Designing an antibody Fv against a YolD-like protein

The binder covers a surface of the Oceanobacillus YolD-like protein where a helix lies beside a tryptophan-bearing loop and its neighbouring strands. The patch offers aromatic rings, accessible backbone and charges of both signs.

Target sequence: MQKPVLDLDQLEYNGSMIYDAHKQRREVRIKYFDNEFKEITCSIIKPMSVWDMDIKCSNSEGEIEMPFNWVVQVESV

Starting binder: VH: QITLKESGPTLVKPTQTLTLTCTFSGFSLSTSPTTVSWIRQPPGKALEWLALISAKDVKRNNPSLKSRLTVTKDTSKNQVVLTMTNMDPVDTATYYCARVGDIYGIDYWGQGTLVTVSS VL: DIQMTQSPSSLSTSVGDRVTITCRASQGIISYLAWYQQKPGKAPKLLIYEADTLESGVASRFSGSGSGTDFTFTISSLQPEDVATYFCQQSSERQMTFGQGTKLEIK

In silico complex, binder last:
Amino acid sequence: MQKPVLDLDQLEYNGSMIYDAHKQRREVRIKYFDNEFKEITCSIIKPMSVWDMDIKCSNSEGEIEMPFNWVVQVESV
Amino acid sequence: QITLKESGPTLVKPTQTLTLTCTFSGFSLSTSPTTVSWIRQPPGKALEWLALISAKDVKRNNPSLKSRLTVTKDTSKNQVVLTMTNMDPVDTATYYCARVGDIYGIDYWGQGTLVTVSS
Amino acid sequence: DIQMTQSPSSLSTSVGDRVTITCRASQGIISYLAWYQQKPGKAPKLLIYEADTLESGVASRFSGSGSGTDFTFTISSLQPEDVATYFCQQSSERQMTFGQGTKLEIK
Repeated sequence: MQKPVLDLDQLEYNGSMIYDAHKQRREVRIKYFDNEFKEITCSIIKPMSVWDMDIKCSNSEGEIEMPFNWVVQVESV
Repeated sequence: QITLKESGPTLVKPTQTLTLTCTFSGFSLSTSPTTVSWIRQPPGKALEWLALISAKDVKRNNPSLKSRLTVTKDTSKNQVVLTMTNMDPVDTATYYCARVGDIYGIDYWGQGTLVTVSS
Repeated sequence: DIQMTQSPSSLSTSVGDRVTITCRASQGIISYLAWYQQKPGKAPKLLIYEADTLESGVASRFSGSGSGTDFTFTISSLQPEDVATYFCQQSSERQMTFGQGTKLEIK
């Protein structure tokens, strides 16, 4: 499967959406690429690690941590 | 309670290498990985960030100090170690180790150790 | 590198007064801005993180606001025990940077 290449505007938008959802304690739907496209609806616990460049989120099934560069799209729920 | 304690020499001669150890109590680096930072404060002056090691073992050094700094973590001893080479009198400062929280505030500081560099 | 410019460098005011201290980042940061209190001979104490979130156990007279490049720290009603140096700190992907500090005194 081919990983999408995101332009700078999409990367900045994704980061802003994640941070805003964290601050407002809103759930988001994250579409990400991990050898294939996957999707999760979650709350953002850690919006982006400034040194590891990852995010941490959770839902009823547990916590997931992923590199920010896996994130393709972030949508409001 | 969570505490951090810096240990090492308090007097160092110019050109010598400083080694400081930060020991965590009440918190396990192996079961709860976290970001640990070293920060110094010359007497009466501003705080200066030195180096950190992240929860995932990513290392960052202050670029103005370049390769003088090495940070290592020994989770089995619950310790983080700073090594700083080629010490100079301008490096006289109180040295702190500190835990950086998930939202990047420094929530726990060691008490600090004054390191004096003089002949 | 991100520079943090803090003002004023010192401030002398009266018990009960409102105190305002500002930090400006040389480029935008993602609100990973913290405020600290440091008394002489002591390690800094975290008061506020993420620009506006009060650390547990910190008095409610302390507050923070701002985003992007401009951040403000406020003491709503100065108390005698608030005599200290206050400073901001940002975290970024490459480094941490501290403001130079504001020495607060009661006249």

However plausible they look, all structures and binding outcomes here are computed predictions, not measurements. Numbering runs sequentially along each chain, without an antibody scheme. Binder residues are always marked heavy or light, and all others belong to the target. Each variant is built from, and compared with, the best design so far.

1. True or false: the variant with heavy L52→Y, heavy K56→N and light I30→L is expected to outperform the starting design? Prediction: False, it underperforms. Originally, heavy L52 rests against W51, light I30 meets Y19, and heavy K56 forms salt bridges with target D54 and E65. Neutral asparagine cannot keep those bridges, a possible cause, but the variant has no reliable modelled placement.

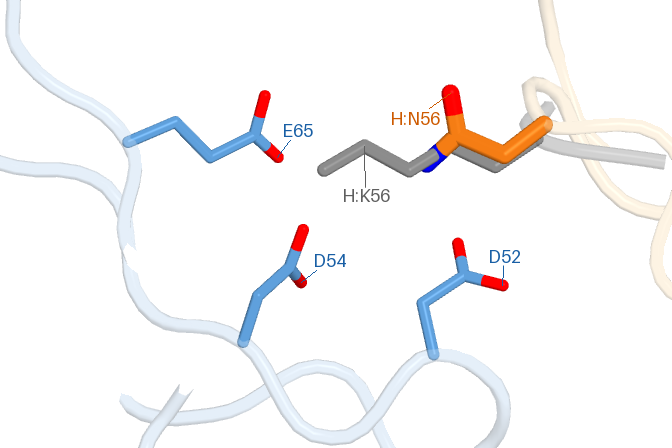
Heavy K56→N is overlaid on the earlier pose near target D52, D54 and E65, with the old side chain gray, the new one orange and target residues blue. Throughout, dashed lines are the polar contacts of just the one model drawn; only those that persist from model to model count as bonds in the text.

2. Could you tell me whether heavy T35→F, heavy L52→W and light E93→I weaken predicted binding? Prediction: Yes, greatly. Both original heavy residues touch W51, while light E93 only grazes the loop. Two large rings may crowd the tryptophan, though the new contacts are uncertain.

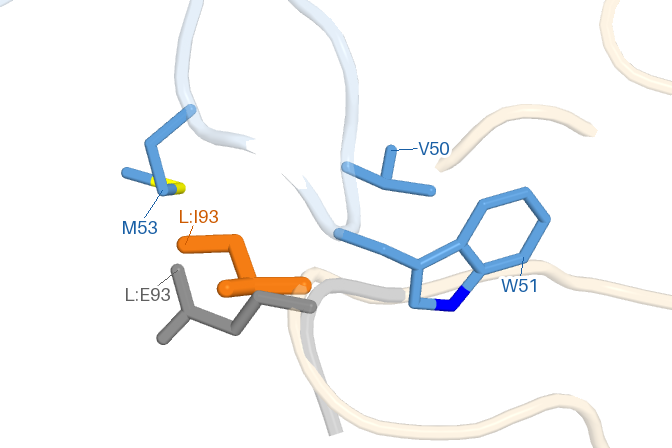
Light E93→I is overlaid on the earlier pose near target V50, W51 and M53.

3. After heavy K56→Y, heavy D102→E and light I30→Q, how well is the design expected to bind? Prediction: Probably far less well. The edits remove the positive charge facing D54 and E65, lengthen the acid beside K46, and put a polar group where isoleucine meets Y19. Without a dependable structure, the cause stays open.

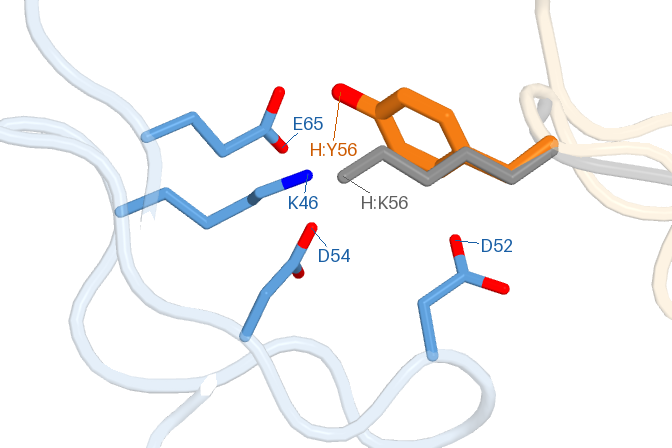
Heavy K56→Y is overlaid on the earlier pose near target K46, D52, D54 and E65.

4. In your opinion, do heavy K56→R, light S92→T and light E93→L push predicted affinity up or down? Prediction: Sharply down. Arginine keeps the charge that pairs with D54 and E65, and light S92 hydrogen-bonds to W51 through backbone that threonine shares. The old contacts do not explain the drop, and the new ones are unresolved.

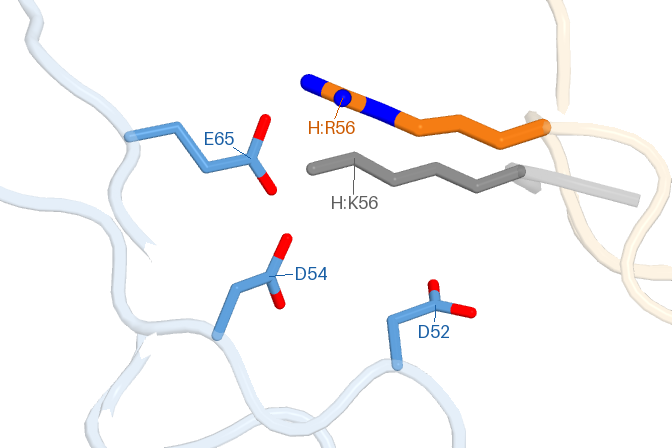
Heavy K56→R is overlaid on the earlier pose near target D52, D54 and E65.

5. What is the computed outcome of heavy S54→I, light Y32→F and light E93→D? Prediction: A large reduction in binding. Heavy S54 hydrogen-bonds to target D52, and light Y32 lies against Y19, P47 and V50. Both lose a hydroxyl, which may matter, but no trustworthy arrangement emerges to check.

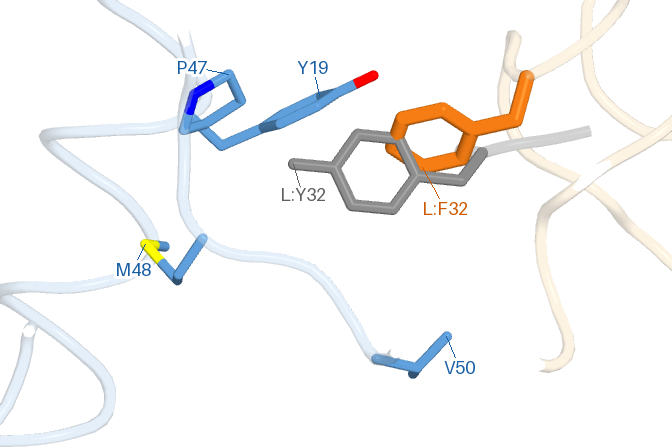
Light Y32→F is shown with target Y19, P47, M48 and V50.

6. Is the variant with heavy L52→F, heavy K56→Y and heavy Y104→L modelled as stronger or weaker than the best design so far? Prediction: Much weaker. Heavy Y104 hydrogen-bonds to the backbone of M48, S49 and V50, which a leucine side chain cannot do. The lysine charge also disappears. Either loss could contribute, although how this variant sits is unclear.

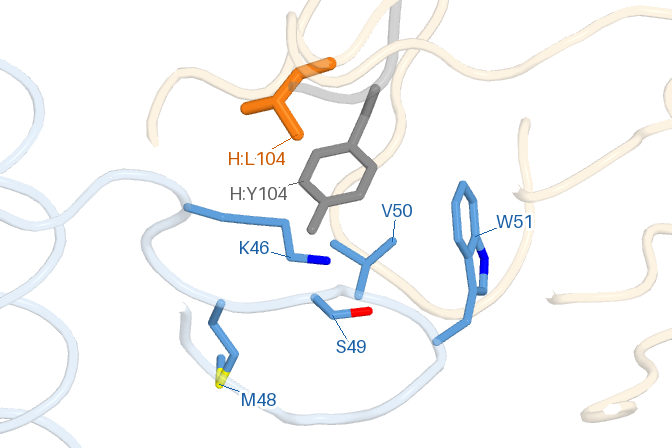
Heavy Y104→L is overlaid on the earlier pose near target K46 and M48 through W51.

7. True or false: heavy V58→N with light R94→I is expected to outperform the starting design, still the best so far? Prediction: True. Where valine only brushes the loop, heavy N58 hydrogen-bonds to target D52 and the W51 backbone. Light R94 has no lasting contact, whereas light I94 lies against W51 and bonds to it through its own backbone. Either edit may help secure the loop, and both carry forward.

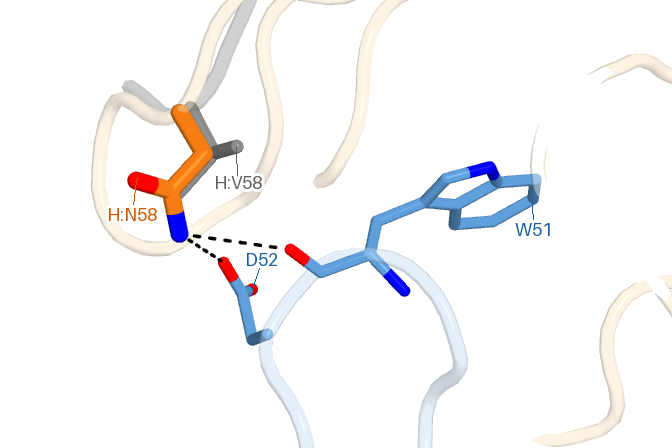
Heavy V58→N is shown with target W51 and D52.

8. Could you tell me whether heavy L52→R, light I30→D and light D52→L weaken predicted binding? Prediction: Yes, by a wide margin. Charged groups replace hydrophobic partners of W51 and Y19, and the acid paired with K23 is removed. All three look chemically mismatched, but the variant cannot be placed with confidence.

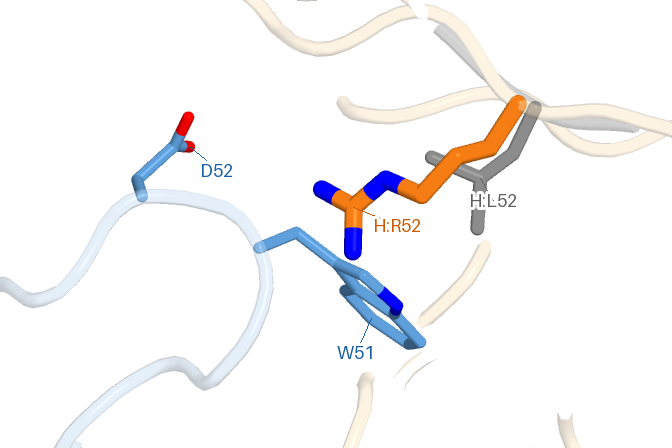
Heavy L52→R is overlaid on the earlier pose near target W51 and D52.

9. After heavy K56→R and heavy D102→G, how well is the design expected to bind? Prediction: Probably less well. Arginine only skims D54, where lysine makes a salt bridge, so charge alone seems insufficient. Glycine gives up contact with K46 and a salt bridge to target K56. New contacts between light S91 and W51 apparently do not compensate.

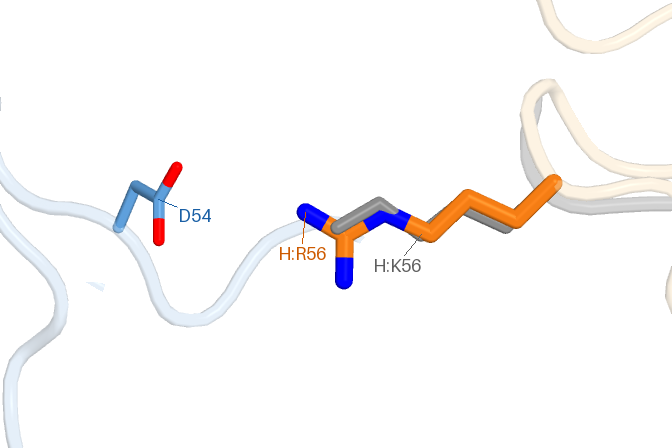
Heavy K56→R is shown near target D54, with the old binder overlaid on the new pose.

10. Would you say heavy D102→Y, heavy Y104→R and light S31→T push predicted affinity up or down? Prediction: Far down. Beforehand, heavy D102 pairs with target K56, heavy Y104 bonds to the backbone of P47 through S49, and light S31 hardly reaches Y19. Disturbing heavy CDR3's hold on the loop is a plausible cause, though the new geometry is uncertain.

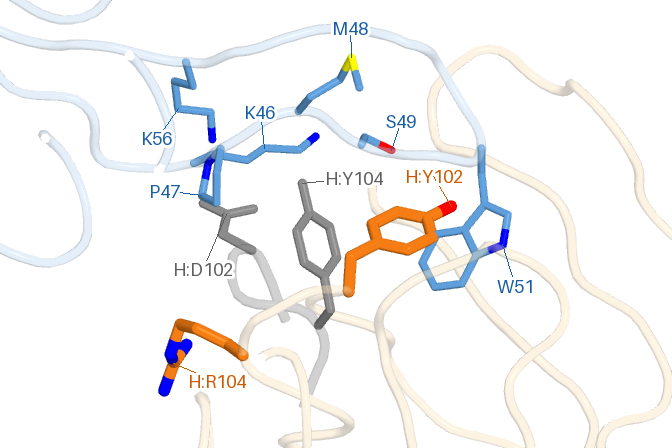
Heavy Y104→R and heavy D102→Y are overlaid on the earlier pose near target K46 through S49, W51 and K56.

11. What is the computed outcome of heavy R60→Y, light Y32→F and light E50→R? Prediction: A reduction in binding. Heavy Y60 keeps the bond to the W51 backbone and adds packing, and light F32 still meets Y19. Light R50, however, loses the glutamate's hydrogen bonds to Y19, H22 and K23. A positive charge may suit this lysine-bearing helix poorly.

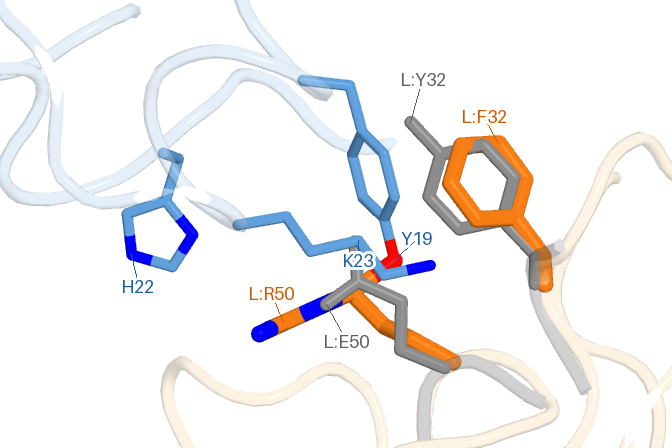
Light E50→R and light Y32→F are shown near target Y19, H22 and K23, with the old binder overlaid on the new pose.

12. Is the variant with light I30→L, light S31→G and light E93→S modelled as stronger or weaker than the best design so far? Prediction: Stronger. Light L30 keeps Y19 and also reaches S16, while light G31 turns a glancing contact with Y19 into a hydrogen bond from its backbone. Light S93 stays peripheral. A closer fit to the helix may explain the gain, and all three edits carry forward.

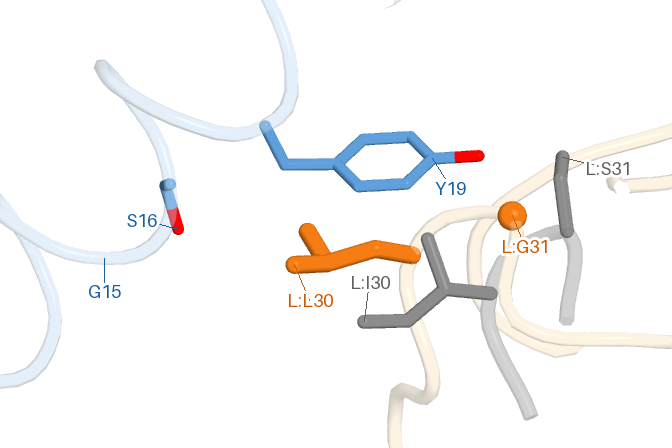
Light I30→L and light S31→G are shown with target G15, S16 and Y19.

13. True or false: the variant with heavy V100→I, heavy G101→D and heavy I103→P is expected to outperform the best design so far? Prediction: True. Heavy P103 nestles against K46, P47 and M48, where isoleucine makes only faint contact, and its ring may steady heavy CDR3. Heavy I100 retains W51, heavy D101 makes no stable contact, and the unedited heavy D102 gains a hydrogen bond to S49. All three edits are kept.

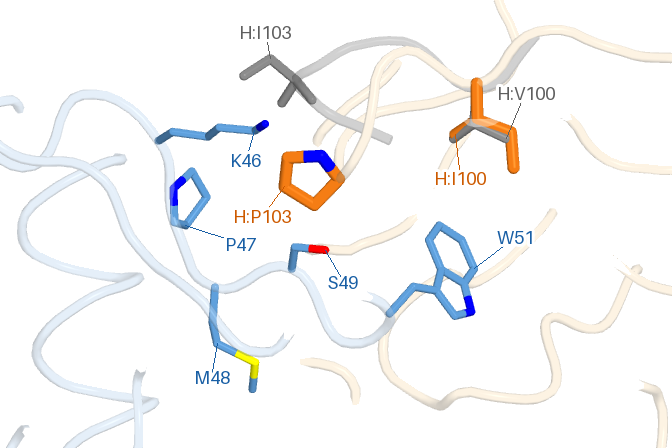
Heavy I103→P and heavy V100→I are shown near target K46 through S49 and W51, with the old binder overlaid on the new pose.

14. Could you tell me whether heavy Y104→N and light D52→S weaken predicted binding? Prediction: Yes, greatly. Heavy Y104 now touches P47 and bonds to the I45 backbone, while light D52 forms a salt bridge with K23. Neither replacement holds a target contact, probably because asparagine lacks the reach and serine the charge.

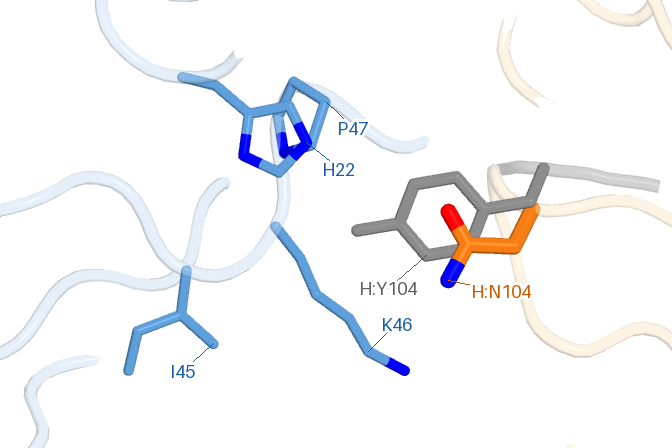
Heavy Y104→N is shown with target H22, I45, K46 and P47.

15. After heavy P103→L, heavy Y104→K and light I94→R, how well is the design expected to bind? Prediction: Probably far less well. Heavy L103 keeps P47 but trades K46 and M48 for H22, and heavy K104 loses the tyrosine's contacts. Light R94 leaves W51 for V50 and M53. These flexible side chains seem to fit the loop less closely.

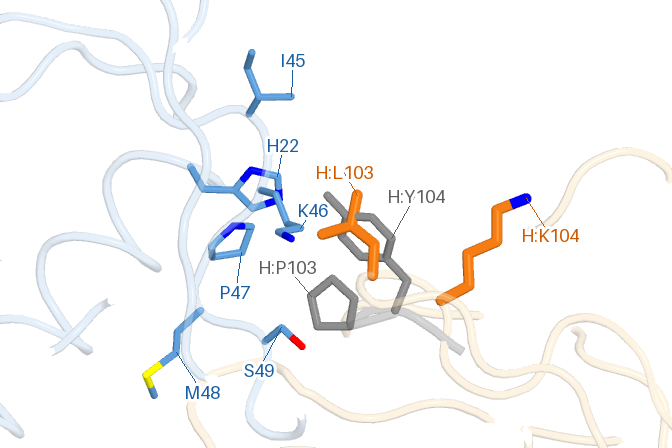
Heavy P103→L and heavy Y104→K are shown with target H22 and I45 through S49.

16. In your view, do heavy N58→V, heavy D102→S and heavy Y104→S push predicted affinity up or down? Prediction: Steeply down. Heavy V58 loses the hydrogen bond to target D52. Heavy S102 still touches W51 but no longer bonds to K46 or S49, and heavy S104 lets go of I45 and P47. The thinner hydrogen-bond network probably contributes.

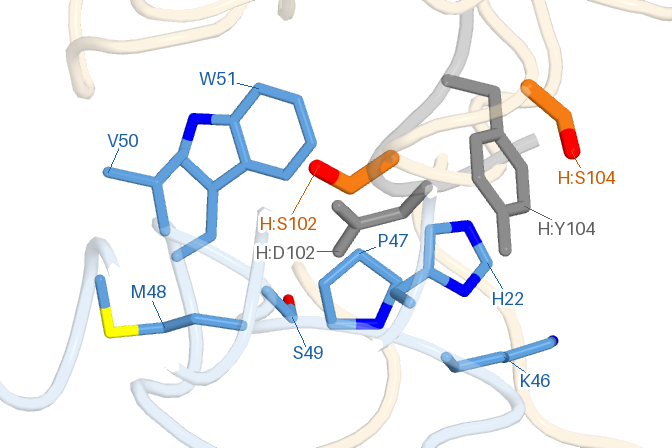
Heavy D102→S and heavy Y104→S are shown with target H22 and K46 through W51.

17. What is the computed outcome of heavy D102→E, light D52→L and light S92→D? Prediction: A large reduction in binding. Heavy E102 keeps most of the aspartate's contacts but loses its backbone bond to K46, and light D92 remains marginal beside V50. Light L52 cannot form the salt bridge with K23, a likely cost that this variant does not isolate.

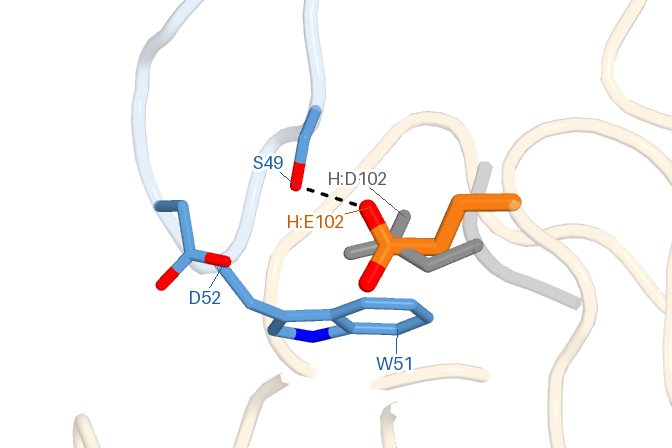
Heavy D102→E is shown with target S49, W51 and D52.

18. Is the variant with heavy P103→G and light L30→V modelled as stronger or weaker than the best design so far? Prediction: Much weaker. Glycine loses proline's contacts with K46, P47 and M48 and may loosen heavy CDR3. The shorter valine keeps Y19 but no longer reaches S16.

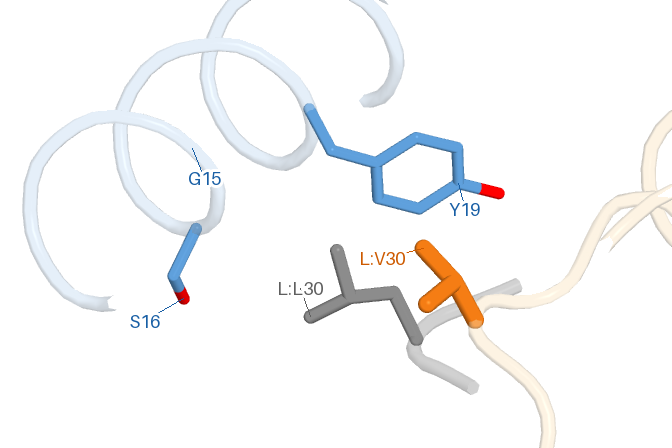
Light L30→V is shown with target G15, S16 and Y19.

The best design overall is variant 13, predicted to bind far better than the start. It carries heavy V58→N, V100→I, G101→D and I103→P, together with light I30→L, S31→G, E93→S and R94→I.

Final binder: VH: QITLKESGPTLVKPTQTLTLTCTFSGFSLSTSPTTVSWIRQPPGKALEWLALISAKDNKRNNPSLKSRLTVTKDTSKNQVVLTMTNMDPVDTATYYCARIDDPYGIDYWGQGTLVTVSS VL: DIQMTQSPSSLSTSVGDRVTITCRASQGILGYLAWYQQKPGKAPKLLIYEADTLESGVASRFSGSGSGTDFTFTISSLQPEDVATYFCQQSSSIQMTFGQGTKLEIK

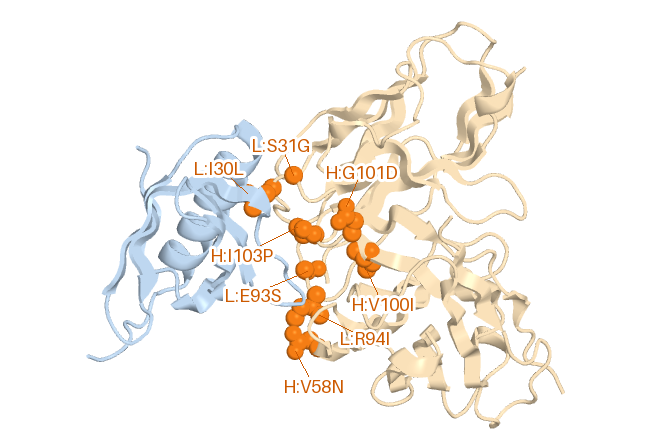
The final complex shows the target in pale blue and the binder in pale orange, with side chains that differ from the start as orange spheres.

What does this target want? Every variant combines edits, so single-position preferences are inferences. The predictions favor surrounding W51 with aliphatic side chains: heavy L52 and I100, and light I94 and M96. Next to these, they favor polar heavy S54 and N58 bonding to target D52, and heavy K56 pairing with D54 and E65. Along I45 through S49, they favor the short acid, rigid ring and long aromatic hydrogen-bond partner supplied by heavy D102, P103 and Y104.

At the helix, the predictions favor light L30 and Y32 for packing, light G31 for a close backbone approach, and acidic light E50 and D52 facing H22 and K23. They argue against aromatic or charged replacements for heavy L52, exchanging heavy K56 even for arginine, replacing heavy D102, P103 or Y104, and removing either of those two light-chain acids.